Nanobody mutants against an archaeal transcription elongation factor

The target was a transcription elongation factor from unclassified Candidatus Bathyarchaeota, possibly just one domain of it.

Target sequence: MGRKRQKVVKIIKKKLPDQYLCPNCGMNTVGIVLHPNEGLARIICSNCSLKQQFPVPENTGPVDAYCIFVDKYYGAQEPPKQ

Starting nanobody, numbered sequentially along the chain: QVQLQESGGGLVQPGGSLRLSCAASGSLSSTNYMGWYRQTPGNQRELVATIFDDGSTKYADSLKGRFTISRENAENTVYLQMNSLKPEDTAIYYCKYDWWLPGPHYEYYWGQGTQVTVSS

Modelled complex:
């Protein structure tokens, strides 16, 4: 009967990506990529394949871009008929 | 269906000024973005300026202080005031209309473009 020492497992410190709650699938799998020279943000959900690219104002960070997207997710409406 | 009509382009001397206009018509959203892009032969369209539904803006860094975007929401018209024009500003300038639809779906329309030529 072998005696095993309990090995101390070194926890590898992972760089935490900016991951946000997906309003479509509910998982924390949304990432934000900024393209500031082009004034664009890209949002991608790695779980449900939601993705969009859209313009953002000056000095927009990843949290700001995420909030813009979520606001439009819940607030966008069909244009009125003419 | 959104239609965009640009105007105000033309030939101008270096150091001169032009004011571009873009009128949007059709089934329009009150929560839209409007902006200007430009394109030279063999290159992709590049951002000039965007004005957002809350009035905030974004300009290309290379155009610092020379160009100003504004709009009249009642007329669905956006303007680009271009000052201190240089030969490198020669391009076709395109109006862009952006909106969000439920889903959400981000959609956009391009105008047909107006030529700006800056030469001595």
């Amino acid at each position: 009967m072998g005696r095993k020492r309990q090995k101390v497992v070194k926890i590898i410190k992972k760089k935490l990506p900016d991951q946000y709650l997906c309003p479509n699938c509910g998982m924390n799998t949304v990432g934000i990529v900024l393209h500031p020279n082009e004034g664009l943000a890209r949002i991608i959900c790695s779980n449900c394949s939601l993705k969009q690219q859209f313009p953002v104002p000056e000095n927009t960070g990843p949290v700001d871009a995420y909030c813009i997207f979520v606001d439009k997710y819940y607030g966008a409406q069909e244009p009125p008929k003419q | 269906q959104v239609q965009l009509q640009e105007s105000g382009g033309g030939l101008v001397q270096p150091g001169g000024s032009l004011r571009l206009s873009c009128a949007a018509s059709g089934s329009l959203s009150s929560t839209n973005y409007m902006g200007w892009y430009r394109q030279t032969p063999g290159n992709q369209r590049e951002l000039v300026a965007t004005i957002f539904d809350d009035g905030s803006t974004k300009y290309a860094d290379s155009l610092k202080g020379r160009f100003t975007i504004s709009r009249e929401n009642a007329e669905n018209t956006v303007y680009l005031q271009m000052n201190s024009l240089k030969p490198e500003d020669t391009a076709i300038y395109y109006c862009k209309y952006d909106w969000w639809l439920p889903g959400p779906h981000y959609e956009y329309y391009w105008g047909q473009g107006t030529q700006v030529t800056v030469s001595s």

Nothing here was measured: all structures and binding effects are computational predictions.

The first mutant was P104F/Y106N, in the binder's CDR3. Pro104 had rested against target Phe69 and Tyr73 and made a backbone hydrogen bond with Gln52, while Tyr106 lay on Gln52, Phe54 and Pro55. The predicted verdict was sharply reduced binding. No reliable pose emerged, perhaps because the loop lost both a rigid proline and a broad tyrosine ring.

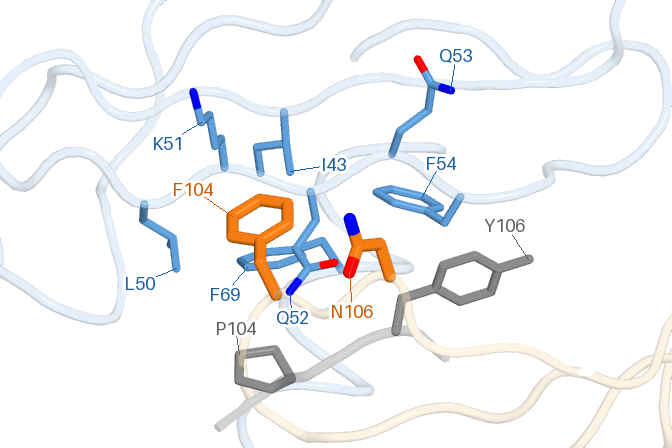
P104F/Y106N overlaid on the starting pose near target Gln52, Phe54 and Phe69, with old side chains gray, new ones orange and target residues blue. The close-ups each come from a single predicted structure, whose polar contacts are dashed; some don't hold up in repeat predictions, and the text doesn't count them.

G26N/G103S replaced glycines in CDR1 and CDR3 that had only grazed target Gln82 and Tyr73, respectively. The model estimated that binding was greatly diminished, and it could not settle on a complex. Such faint contacts explain little, though either glycine may have allowed a backbone shape that other residues resist.

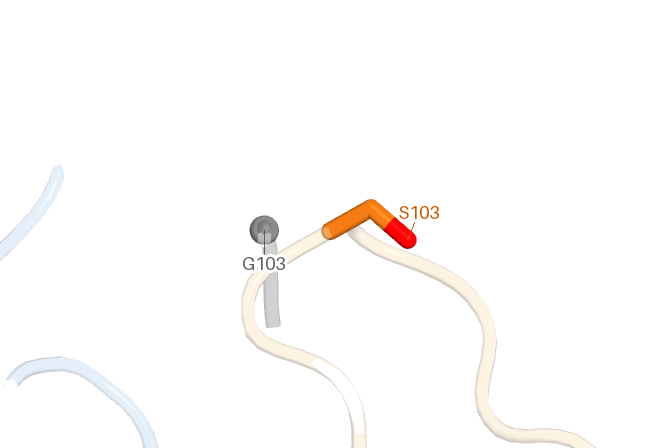
G103S overlaid on the starting pose, with no target residue near enough to draw.

In K58R/L101D, CDR2's Lys58 had hydrogen-bonded to the backbone of target Pro36, lain against Gly39, Pro57 and Glu58, and formed a salt bridge with Glu58. CDR3's Leu101 had touched Pro79. Introducing the pair raised predicted affinity, and this became the current lead.

Arg58 gave up the salt bridge but kept the packing and hydrogen-bonded to the backbones of Pro36, Val56 and Pro57, as suits a guanidinium group with several donors. Asp101 merely brushed Lys72. The pose shifted: binder Thr31 and Tyr33 reached Lys72 and Asp98 reached Pro55, while Ser56, Thr57 and Trp99 lost their contacts with Pro57, Glu58 and Pro79, respectively. Arginine's bonding is a plausible explanation, but neither swap was tested alone.

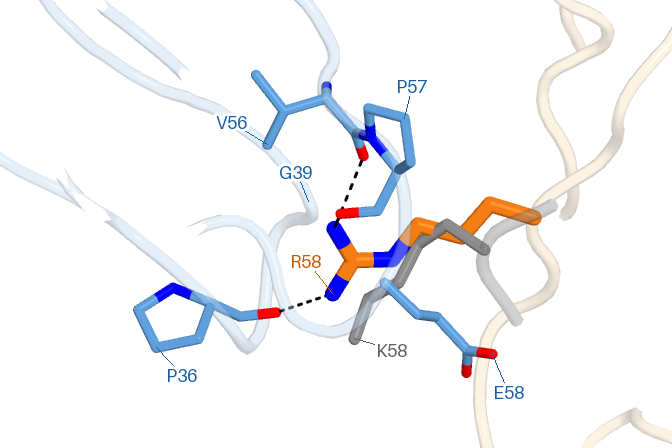
K58R beside target Pro36, Gly39, Val56, Pro57 and Glu58.

F52W/W100G changed two aromatics of that lead. Phe52 in CDR2 had covered target Pro55, Val56 and Pro57, and Trp100 in CDR3 had leaned on Phe54 and Lys72. Predicted affinity was severely compromised, with no dependable pose. Glycine probably left a hole, and the larger ring at 52 may have fitted poorly.

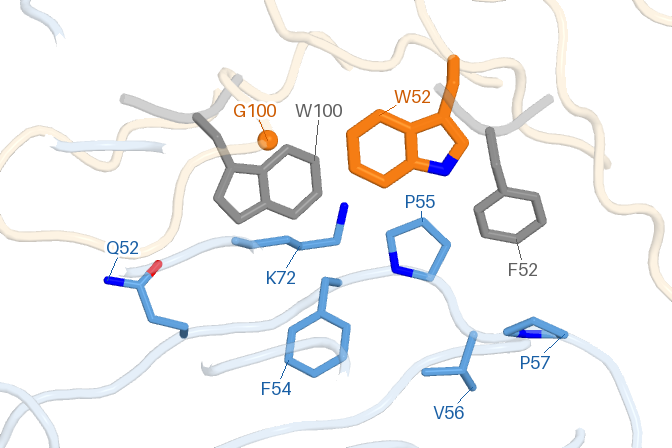
F52W/W100G with target Phe54, Pro55, Val56, Pro57 and Lys72.

Next came D54M/Y106G. Binder Asp54, in CDR2, had no consistent partner, whereas Tyr106 now lay along the target's Gln52 to Phe54 strand and hydrogen-bonded to the Gln53 backbone. Computed binding worsened greatly, and no convincing complex formed. Stripping the ring off that strand is the likelier cause, though methionine may have contributed.

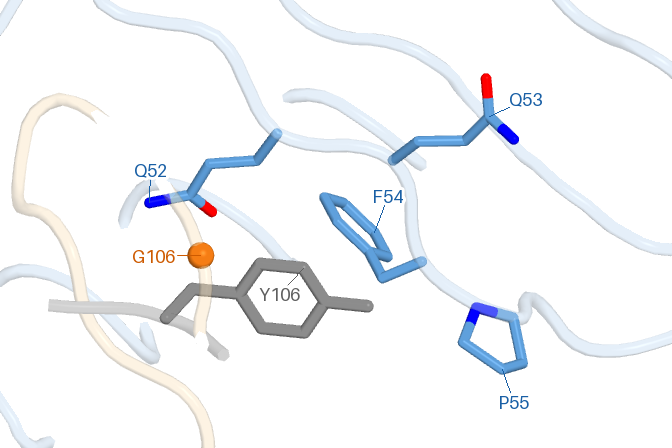
Y106G overlaid on the lead's pose beside target Gln52, Gln53, Phe54 and Pro55.

P102T/P104M replaced CDR3 prolines that had sat against target Gly75 and Tyr73, respectively. For this mutant, predicted binding fell steeply and the placement was uncertain. Prolines restrict the backbone, so the loop may have become too flexible to present its contacts.

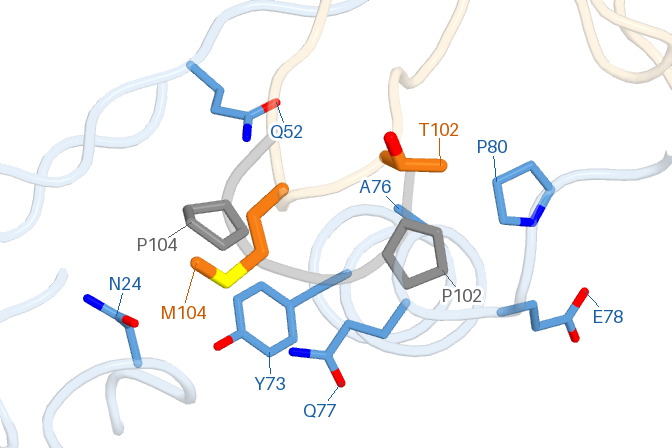
P102T/P104M near target Gln52, Tyr73, Ala76 and Gln77.

D54N/D101E made two conservative swaps, at the binder's unpartnered Asp54 and at Asp101, which just reached target Lys72. The computed verdict was improved binding, making this the current lead, with Arg58 retained. Asn54 lightly touched the target's tail from Glu78 to Lys81, and Glu101 still only skimmed Lys72. These contacts hardly explain the gain, although removing a negative charge near Glu78 may have helped.

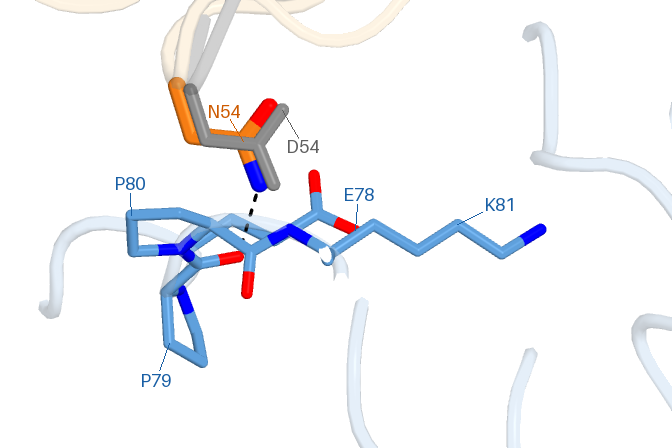
D54N next to target Glu78, Pro79, Pro80 and Lys81.

In T50R/K96N, CDR2's Thr50 had pressed on target Pro55, and Lys96 at the base of CDR3 had faintly touched Gln53 and Pro55. The model estimated a large loss of binding and found no trustworthy pose. A long, charged arginine may have crowded Pro55, though losing the lysine could also have mattered.

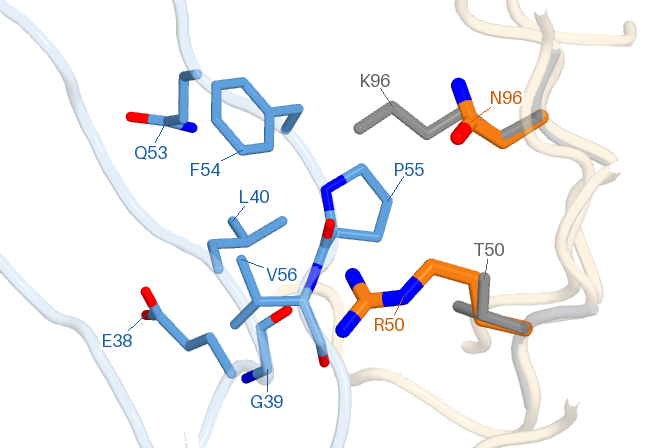
T50R/K96N overlaid on the lead's pose around target Gln53, Phe54 and Pro55.

T31V/Y59K altered Thr31 in CDR1, which had rested on target Lys72, and Tyr59 in CDR2, which had grazed Glu58. These swaps lowered expected affinity drastically, leaving the complex unresolved. The contacts give no clear reason, since valine is about the size of threonine and lysine might have suited a nearby glutamate.

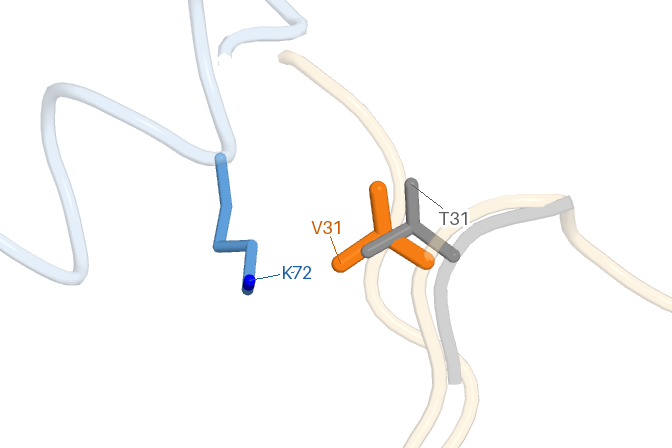
T31V overlaid on the lead's pose beside target Lys72.

D53E/Y106V involved CDR2's Asp53, which had formed a salt bridge with target Lys72 while sitting close to the like-charged Glu78, and Tyr106 on the Gln52 to Phe54 strand. Modelled affinity was heavily compromised, without a credible pose. Glutamate's extra length may have misplaced the charge, and valine probably covered too little of the strand.

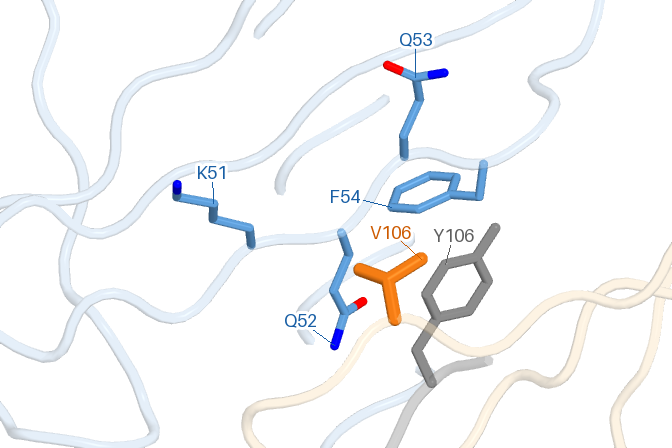
Y106V overlaid on the lead's pose along target Lys51 to Phe54.

S56Y/Y108W enlarged two peripheral residues: Ser56 in CDR2 had brushed target Lys81, and Tyr108 in CDR3 had brushed Gln53. Predicted binding became far worse, and the nanobody had no well-defined position. The old contacts say little about why, although the rim may have lacked room for bigger rings.

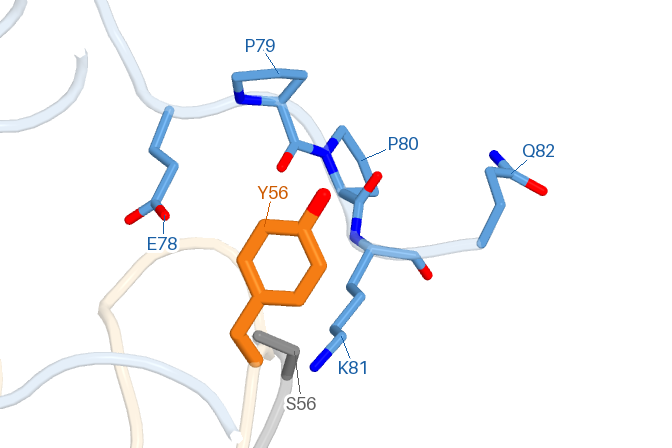
S56Y overlaid on the lead's pose near target Glu78 to Gln82.

T50W/W100D returned to Thr50, on target Pro55, and Trp100, on Phe54 and Lys72. This mutant's computed binding was strongly diminished, again with no settled complex. Aspartate could in principle pair with Lys72 but would be a poor neighbor for Phe54, and tryptophan at 50, like arginine, may have been too large.

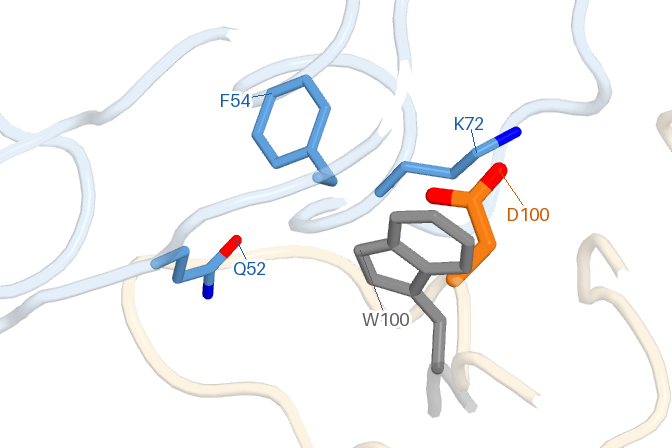
W100D overlaid on the lead's pose with target Gln52, Phe54 and Lys72.

R58K/G103P changed Arg58, bonded to the backbones of target Pro36, Val56 and Pro57, and Gly103, which in this lead shared a backbone-to-backbone hydrogen bond with Tyr73. The predicted verdict was much weaker binding, with no reliable pose. Lysine offers less hydrogen-bonding reach, while proline lacks a backbone NH and could have distorted the turn.

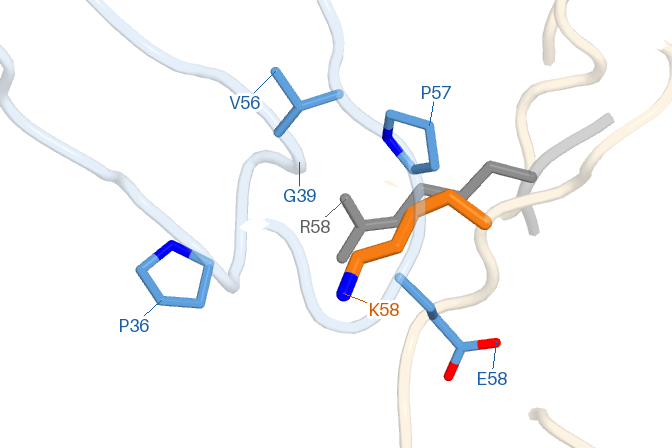
R58K among target Pro36, Gly39, Val56, Pro57 and Glu58.

D53N/N54F replaced the binder's Asp53, the salt-bridge partner of target Lys72, and Asn54, which had skimmed Glu78 to Lys81. The model estimated that binding dropped sharply and could not place the nanobody with confidence. Losing the charge pair probably outweighed any relief of repulsion from Glu78, and phenylalanine may have suited the charged tail poorly.

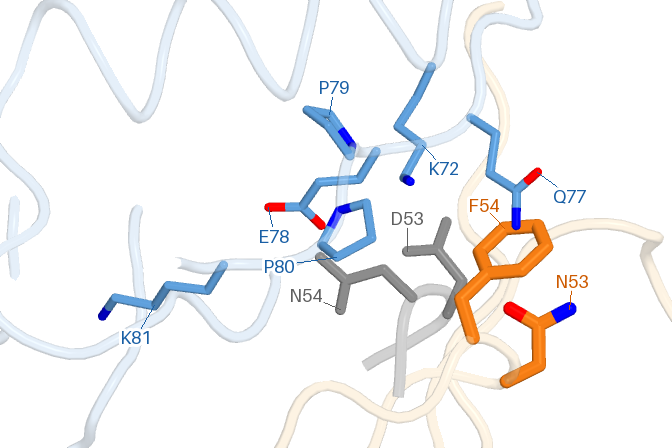
D53N/N54F overlaid on the lead's pose near target Lys72 and Gln77 to Lys81.

Y33W/R58K combined a swap at CDR1's Tyr33, which had touched both target Pro55 and Lys72, with one at the backbone-binding Arg58. Introducing them greatly lowered predicted affinity, and no firm pose appeared. Tryptophan may have been too bulky there. Both returns to lysine fared badly, which fits a preference for arginine without proving it, since each came with another swap.

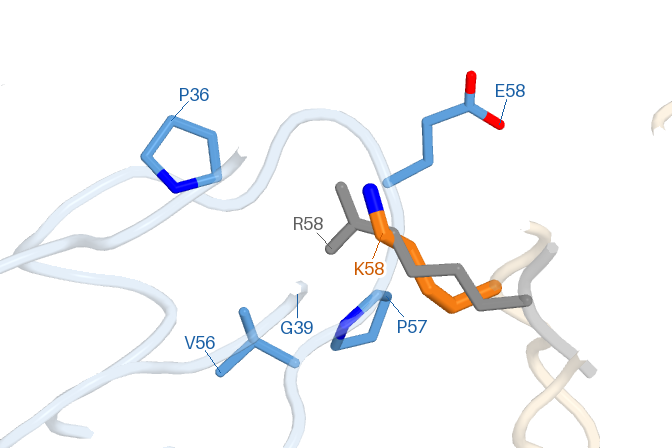
R58K, from Y33W/R58K, with target Pro36, Gly39 and Val56 to Glu58.

W100M/Y106N replaced Trp100, on target Phe54 and Lys72, and Tyr106, on Gln52 to Phe54. Predicted affinity was compromised, though less drastically than in the other unfavorable mutants.

Met100 kept both partners, and Asn106 held Gln52, Gln53 and the backbone hydrogen bond but lost Phe54. Binder Tyr37 picked up target Glu38, and Leu47 made a backbone hydrogen bond with Asn37. However, Lys72 lost its contacts with binder Thr31 and Tyr33 and its salt bridge with Asp53. The smaller side chains apparently preserved some local fit while letting the grip on Lys72 loosen.

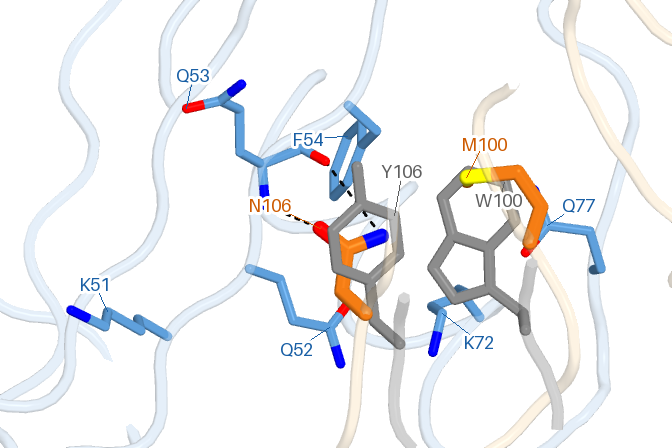
W100M/Y106N with target Gln52, Gln53, Phe54 and Lys72.

The best design overall was the D54N/D101E mutant, which differed from the start by D54N/K58R/L101E. It was predicted to bind far better than the starting nanobody, with moderate confidence in the modelled interface.

Final sequence: QVQLQESGGGLVQPGGSLRLSCAASGSLSSTNYMGWYRQTPGNQRELVATIFDNGSTRYADSLKGRFTISRENAENTVYLQMNSLKPEDTAIYYCKYDWWEPGPHYEYYWGQGTQVTVSS

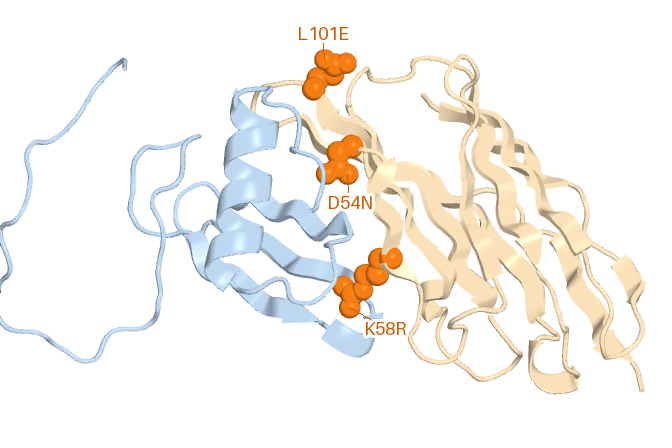
The whole final complex, with the target pale blue, the binder pale orange and side chains that differ from the start as orange spheres.

Because all swaps came in pairs, preferences at single positions remain inferences. The predictions favor covering the target's Gln52 to Pro57 stretch with binder aromatics: Tyr106 along Gln52 to Phe54, Trp100 on Phe54, Tyr33 on Pro55 and Phe52 over Pro55 to Pro57, with a compact Thr50 alongside. They favor arginine at 58 for the backbone around target Pro36, Val56 and Pro57. On the target helix, they favor surrounding Lys72 with Asp53's negative charge and packing from Thr31, Tyr33 and Trp100, and meeting Tyr73 and nearby Gly75 with the Pro102, Gly103, Pro104 turn. At the rim, neutral Asn54 and acidic Glu101 were part of the best combination.

The predictions argue against shrinking Trp100 or Tyr106, adding bulk at 33, 50 or 52, altering Asp53, or disturbing the CDR3 turn. Even lightly contacting positions deserve caution, since several mutants confined to them lost much of their predicted binding.